User: The target is a DUF6884 domain-containing protein from Photobacterium.
Target sequence: MARIKIYILAGCELQNDTEKCYSASELYNSNFFNLSKRYMKVLNNDNWLILSDYHGLIWQGAMIAPYSSNSMNRKERISRLENNLRKENIEKLLISVGVLSHDIINEELRKGKSSMSNVTFILIGDTPSLRQASELLSNVGAKIRMPMRNLNAIKQSLWLLNTAKTEAELNIINGGESSS
Starting minibinder: MTRRERRRRLRRLFRRLFRVLGVDPSFFNFDDDEGNSRQMMRSFESAKTGDLSPEDQKEIEDIILEILDLL

Here is the predicted structure of the unmutated complex.
Amino acid sequence: MARIKIYILAGCELQNDTEKCYSASELYNSNFFNLSKRYMKVLNNDNWLILSDYHGLIWQGAMIAPYSSNSMNRKERISRLENNLRKENIEKLLISVGVLSHDIINEELRKGKSSMSNVTFILIGDTPSLRQASELLSNVGAKIRMPMRNLNAIKQSLWLLNTAKTEAELNIINGGESSS
Amino acid sequence: MTRRERRRRLRRLFRRLFRVLGVDPSFFNFDDDEGNSRQMMRSFESAKTGDLSPEDQKEIEDIILEILDLL
């Protein structure tokens, strides 16, 4: 069974607000979020989620209304993420988007592993919420990568550019066989 | 857009990016695909990003967005 790779983009305070509802991918509107979305497009990757301080881990296509998160202090945000990122919530989400199935989960459990042992989350960016999510997701048995850890904001954006260019070069070498 | 037009636009965008970052673009060989990412990473690591104005930071992000759209 192939390993399951899922990217997590960080939600942000800047939101579009001219409509009553947006898909989560259209709601958030910071420069870094928009760079992260374009990076997903370069990778031809549809398997990505958004970490919201308010909603927890959500599907990029989930319909949500604009909201204010600046009323939460740090302790409230930490507690809210702990509640939202419980194992059962993560499993339900991954099943609903088709990344996990009961068959996959049962196979890992039969091997004496966790339901999440075949999952790798790749977190895009470096924020306090992403670091907390990294710890919480690791505790439920997933593998975690944070490739931009400890980079400042501009260096994170440059990392995305360099990595995207490397991916585009590999696509050329492989005769354009990459993706759909 | 043709492959040749896309490459020309990418070259212009990378040169603009290096200028805002204060990195000499003459060290970047856009036509040499092998090793370019390593040279580019070293240039980005040496770039002085702490002195950038908010306007320069916005310009850098806009340029990167345009590059990503062309890749």

Model: Nothing here comes from an assay; the structures and the effects on binding are all computed predictions.

User: The binder's Ser37 hydrogen-bonds to the target's Thr166 and Glu169. Would you expect S37N to destabilise the complex?

Model: No, predicted stability stays about the same. Asn37 keeps the bond to Glu169 and trades Thr166 for the target's Lys165, so one small polar residue seems to stand in for another. The starting design remains the baseline.

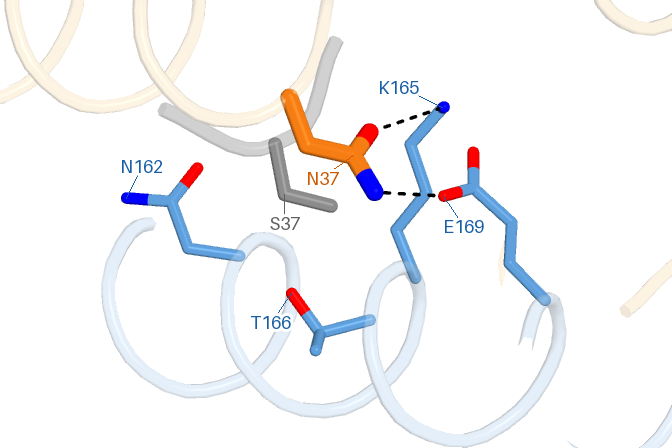
S37N near the target's Asn162, Lys165, Thr166 and Glu169, with the old side chain gray, the new one orange and target residues blue. In every panel, a dashed line is a polar contact in that particular model; some don't hold up in repeat predictions, and the text doesn't count them.

User: Leu21, in the binder's first helix, rests against the target's Leu158. Will the target be bound less tightly after L21G?

Model: Yes, far less tightly in the prediction. Gly21 makes no lasting target contact, and contacts along the binder's second helix rearrange. Glycine has no side chain and favors helices poorly, so it may undermine the binder's own structure.

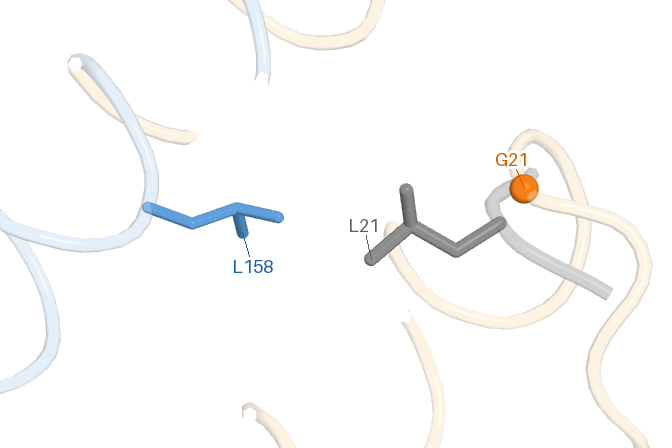
L21G beside the target's Leu158.

User: In the binder, Leu68 lies against the target's Arg38 and Leu161, and Leu71 against Ala164, Lys165 and Ala168. Does L68T with L71H help or hurt?

Model: It is predicted to hurt badly. The variant has no reliable docked arrangement, so its contacts can't be read. Both edits put more polar residues on a largely nonpolar patch, a plausible cause, though their shares can't be separated.

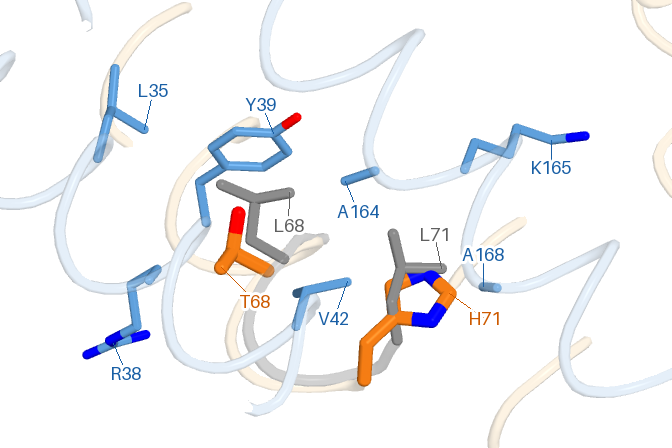
L68T and L71H, overlaid on the earlier design's pose, with the target's Leu35, Arg38, Val42, Ala164, Lys165 and Ala168.

User: In a binder loop, Ala47 grazes the target's Lys155 and Leu52 sits against Ile154. Does the variant with A47V and L52I bind more tightly than the baseline?

Model: Yes, it is predicted to bind more tightly, and it becomes the baseline. Val47 makes a backbone hydrogen bond to Lys155, while Ile52 keeps the Ile154 contact. The β-branched side chains may steady the loop, but neither edit can take the credit alone.

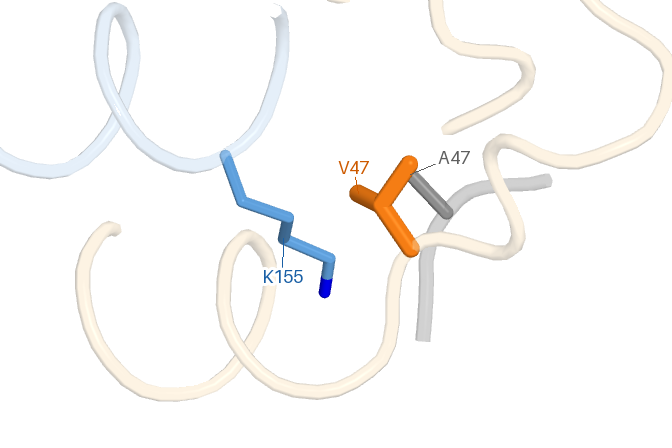
A47V beside the target's Lys155.

User: The binder's Asp33 only brushes the target's Lys165 and Glu169, and Leu71 covers Ala164, Lys165 and Ala168. How should D33T with L71F rank against the baseline?

Model: About level in predicted binding, so neither edit is kept. Thr33 touches Glu169, and Phe71 extends to the target's Val42 and Leu161. Removing an acid near Glu169 and widening the nonpolar contact apparently add little.

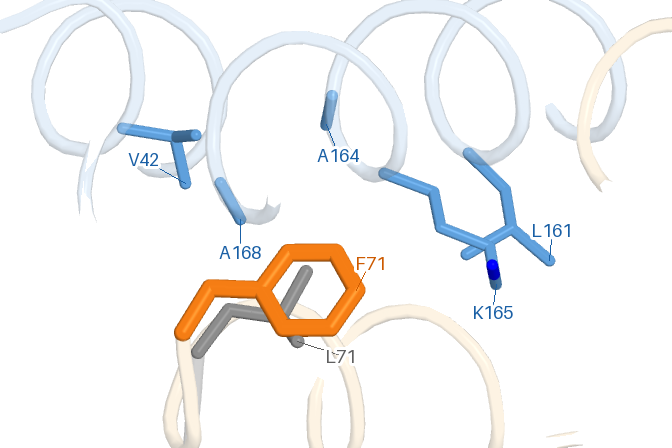
L71F among the target's Val42, Leu161, Ala164, Lys165 and Ala168.

User: The binder's Asp69 forms a salt bridge with the target's Arg38. Would you expect D69E, together with L71F at the same alanine-lined patch, to destabilise the complex?

Model: No, stability likely stays about the same. Glu69 preserves the charge and the salt bridge, and Phe71 again reaches the target's Val42. Either acid seems able to pair with Arg38 here.

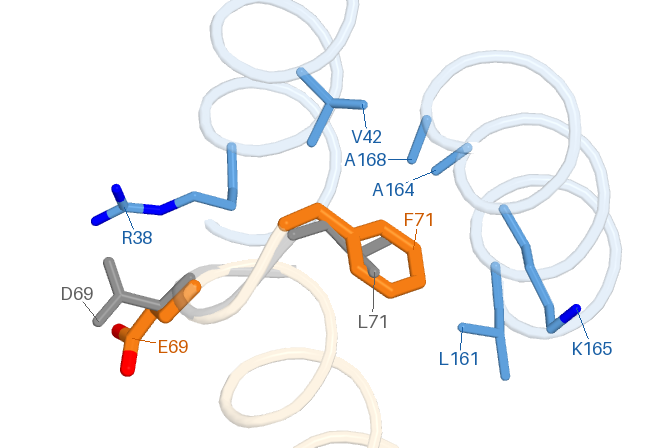
L71F and D69E with the target's Arg38, Val42, Leu161, Ala164, Lys165 and Ala168.

User: Will the target be bound less tightly after L71F alone, replacing the binder's leucine on the target's Ala164, Lys165 and Ala168?

Model: No, about equally tightly by prediction. Phe71 gains the target's Val42 and Leu161 but lets go of Ala168. Leucine probably supplies enough nonpolar surface already, and it stays.

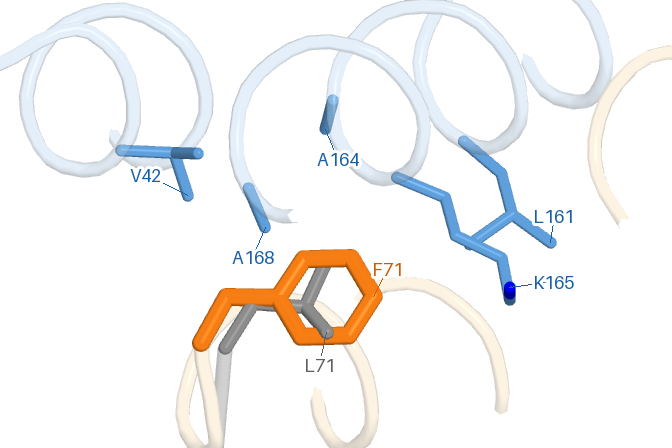
L71F with the target's Val42, Leu161, Ala164, Lys165 and Ala168.

User: The binder's Val47 has a backbone hydrogen bond to the target's Lys155, and Leu71 lies on Ala164, Lys165 and Ala168. Does V47Y with L71D help or hurt?

Model: It hurts predicted binding severely. Tyr47 hardly reaches Lys155, and the binder's Phe44 and Glu45 also lose backbone bonds to that lysine. Asp71 forms a salt bridge with Lys165 but gives up the nonpolar packing. Either a disturbed loop or the uncovered patch could outweigh the new charge pair.

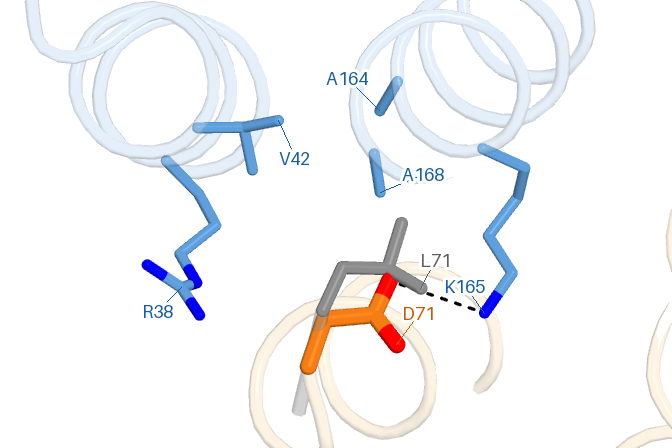
L71D near the target's Arg38, Val42, Ala164, Lys165 and Ala168.

User: The binder's Ile52 contacts the target's Ile154, and Leu68 contacts Arg38 and Leu161. Does the variant with I52L and L68Q bind more tightly than the baseline?

Model: No, predicted binding is much weaker, and no trustworthy pose emerges. The starting design docks with Leu52, so suspicion falls mainly on Gln68, whose polar amide would sit against the target's Leu161.

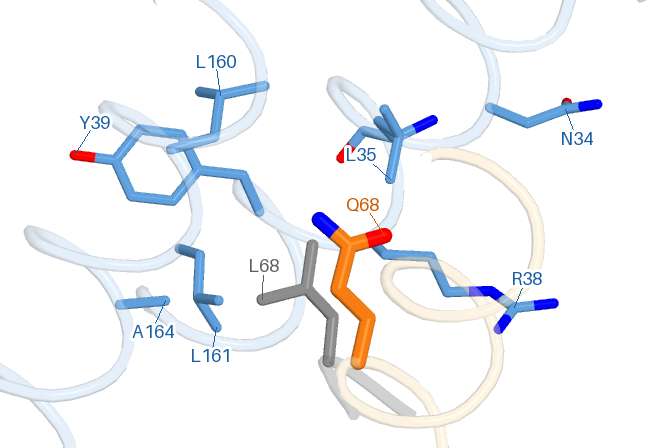
L68Q, overlaid on the earlier design's pose, near the target's Leu35, Arg38, Tyr39, Leu161 and Ala164.

User: How should V47N with D69E rank against the baseline, where the binder's Val47 bonds to the target's Lys155 and Asp69 pairs with Arg38?

Model: Below it in predicted binding. The binder shifts on the target, Asn47 has no stable contact, and Glu69 meets Arg38 with a backbone hydrogen bond in place of the salt bridge. D69E was tolerated earlier, which makes the polar Asn47 the likelier cause.

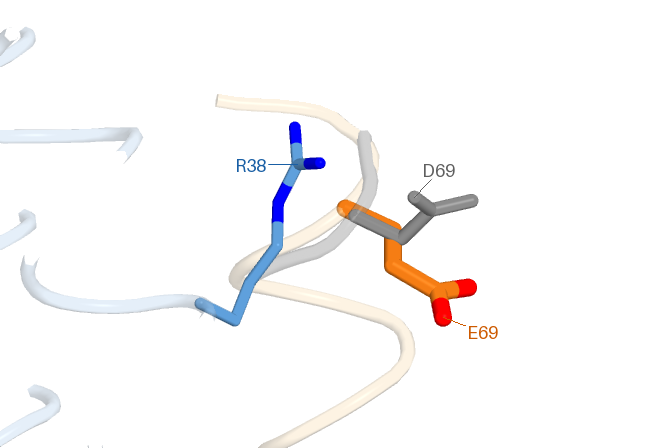
D69E beside the target's Arg38.

User: Met41, in the binder's second helix, leans on the target's Asn162. Would you expect M41K to destabilise the complex?

Model: No, the complex is likely stabilised, and M41K joins the baseline. Lys41 still packs against Asn162 and adds a backbone hydrogen bond to it, while the binder's Phe44 loses touch with that residue. Lysine's long chain and charged tip may suit this polar spot better than methionine, though no salt bridge appears.

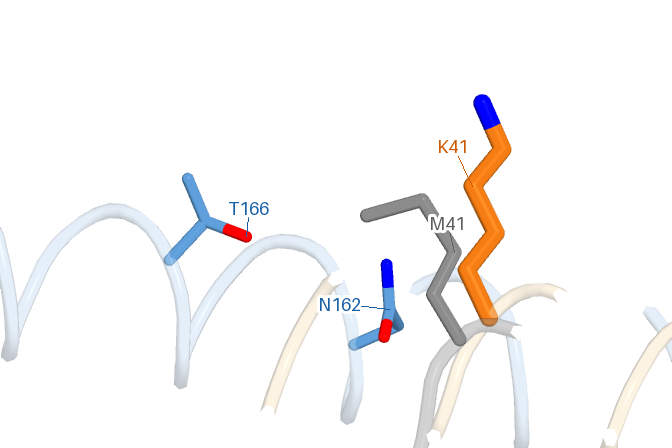
M41K with the target's Asn162 and Thr166.

User: The binder's Asn36 skims the target's Glu169, and Met40 lies across Leu161, Asn162 and Lys165. Will the target be bound less tightly after N36K with M40Q?

Model: Yes, less tightly in the prediction. Lys36 finds no steady partner despite the nearby acid, Gln40 only grazes Asn162, and the binder's Ser37 loses its bonds to the target's Thr166 and Glu169. The loss of methionine's nonpolar packing is a plausible cause, but the edits aren't tested separately.

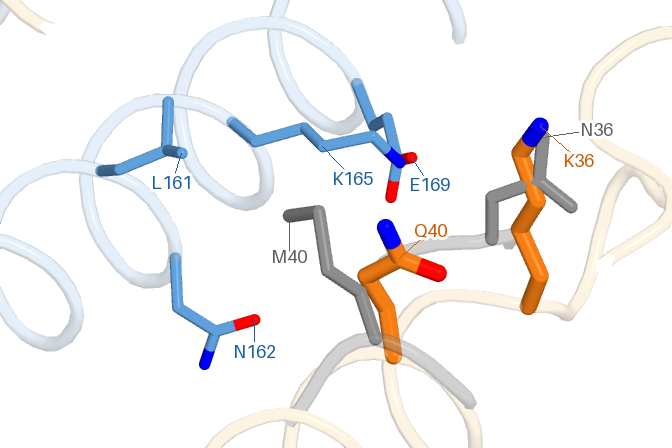
M40Q and N36K near the target's Leu161, Asn162, Lys165 and Glu169.

User: The binder's Phe44 sits on the target's Leu158 and Leu161, and Asp69 bridges to Arg38. Does F44Y with D69E help or hurt?

Model: It is predicted to hurt greatly. Tyr44 keeps Leu158 but leaves Leu161 for the target's Trp159 and Asn162, and Glu69 makes a backbone bond to Arg38 without the salt bridge. Since Glu69 can be tolerated, the likelier problem is a hydroxyl that fits poorly by the leucines.

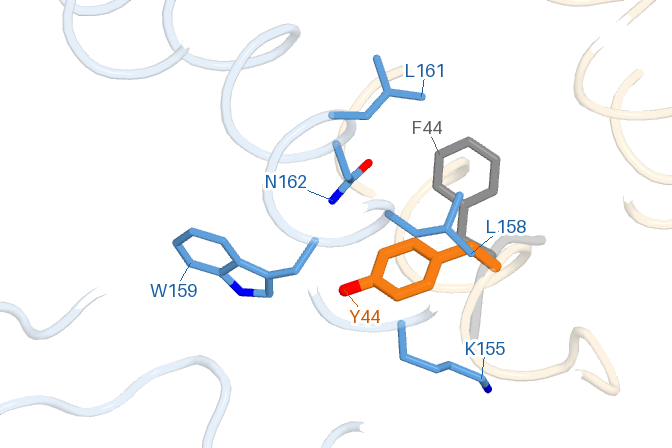
F44Y among the target's Lys155, Leu158, Trp159, Leu161 and Asn162.

User: The binder's Lys41 bonds to the target's Asn162, and Leu68 now touches Arg38, Val42 and Leu161. Does the variant with K41I and L68A bind more tightly than the baseline?

Model: No, predicted binding is far weaker. Ile41 touches Leu161 and Asn162 without the hydrogen bond, and Ala68 reaches only Arg38. The binder shifts, and its Phe14 and Leu21 come off the target. Alanine probably leaves a gap, consistent with the other losses involving position 68, though K41I may contribute.

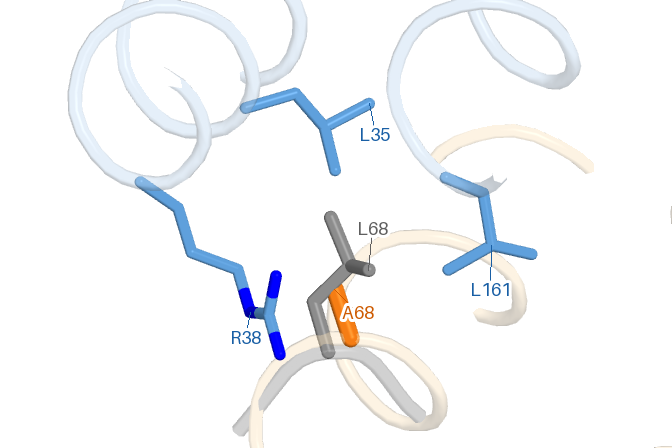
L68A, with the old binder overlaid on the new pose, near the target's Leu35, Arg38 and Leu161.

User: The binder's Glu34 makes glancing contact with the target's Glu169 and Ile173, and Leu71 rests on Ala164, Lys165 and Ala168. How should E34R with L71Y rank?

Model: Level with the baseline in predicted binding, so neither is kept. Arg34 stays just as marginal, probably too peripheral for the charge reversal to matter. Tyr71 adds the target's Val42, much as phenylalanine does.

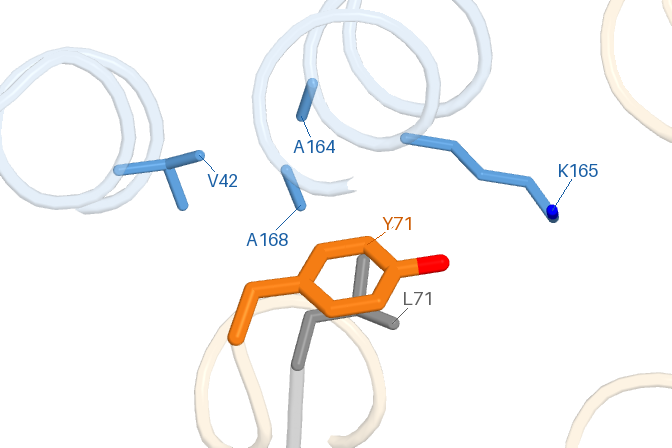
L71Y with the target's Val42, Ala164, Lys165 and Ala168.

User: Would you expect V47E, at the binder valine whose backbone bonds to the target's Lys155, to destabilise the complex?

Model: Yes, the complex is likely destabilised, and severely. Glu47 forms no salt bridge with Lys155 and holds no steady target contact. Together with the tyrosine and asparagine variants, this suggests the loop needs a compact nonpolar residue here to position its backbone.

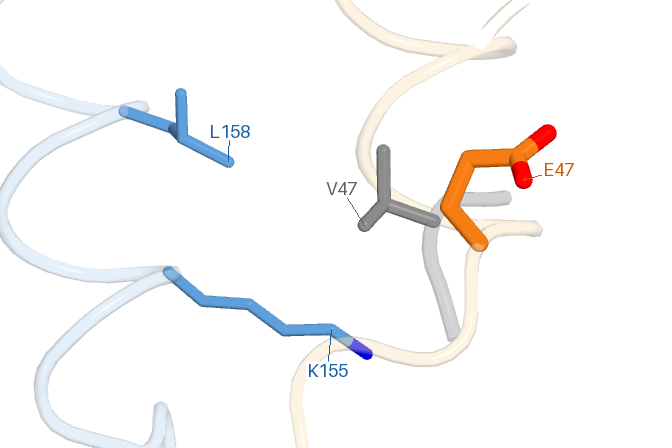
V47E near the target's Lys155 and Leu158.

User: Will the target be bound less tightly after L21V, which shortens the binder side chain resting on the target's Leu158?

Model: No, predicted binding is about equally tight, and Leu21 stays. Val21 scarcely reaches Leu158, so that contact seems dispensable. The large loss with glycine therefore more likely reflects a need for a nonpolar side chain that supports the binder's fold.

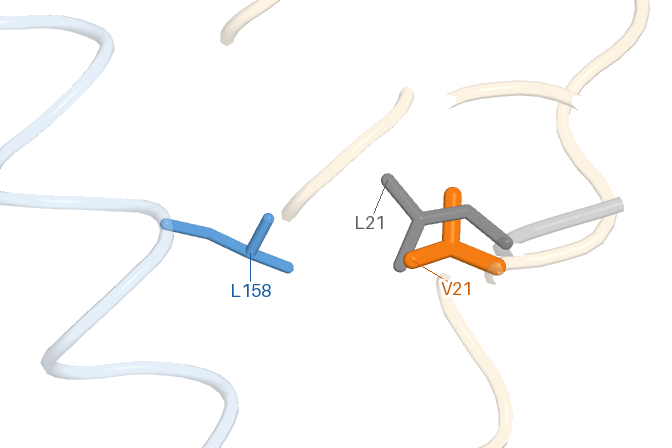
L21V beside the target's Leu158.

User: The binder's Glu45 makes a backbone hydrogen bond to the target's Lys155. Does E45Y help or hurt?

Model: Neither, by prediction, so the baseline stands. Tyr45 keeps the same bond, presumably because it doesn't depend on the side chain's charge or shape.

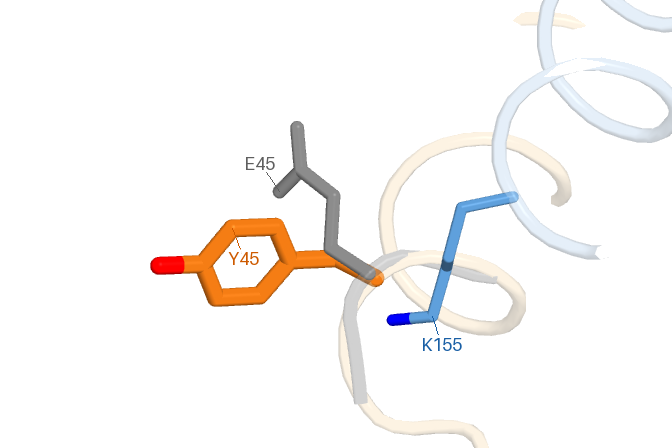
E45Y beside the target's Lys155.

User: Which design comes out best overall?

Model: The one carrying M41K, A47V and L52I. It is predicted to bind better than the start, with a confidently modelled interface.
Final sequence: MTRRERRRRLRRLFRRLFRVLGVDPSFFNFDDDEGNSRQMKRSFESVKTGDISPEDQKEIEDIILEILDLL

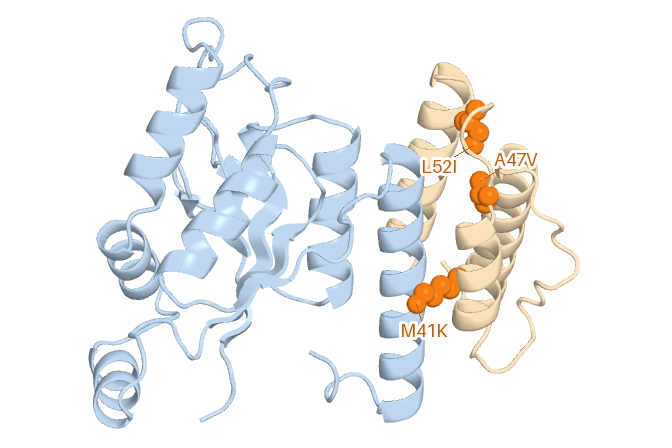
The whole final complex, with the target pale blue, the binder pale orange and the side chains that differ from the start as orange spheres.

User: What does this target want from a binder?

Model: The predictions favor nonpolar cover over the target's Leu158 and Leu161 and the neighboring Leu35 and Val42. The binder's Phe14, Met40, Phe44, Ile64, Leu65, Ile67 and Leu68 supply it. Of these, only positions 40, 44 and 68 are varied, always alongside another edit, but they appear to need methionine, phenylalanine and leucine rather than smaller or more polar residues.

Near the target's Ile154 and Lys155, the predictions favor a loop with compact Val47 and nonpolar Ile52. Around the edges they favor Lys41 against the target's Asn162, a small hydrogen-bonding residue at binder position 37 facing Glu169, and an acid at position 69 facing Arg38. Binder position 71 accepts leucine or an aromatic ring such as phenylalanine or tyrosine, position 21 accepts leucine or valine, and positions 33, 34 and 45 tolerate the changes tried.

The things to avoid in the binder are glycine at 21, bulky or polar residues at 47, and added polarity against the target's leucines. An opposite charge placed near a target lysine is no sure gain either: both variants that introduce such an acid have far weaker predicted binding.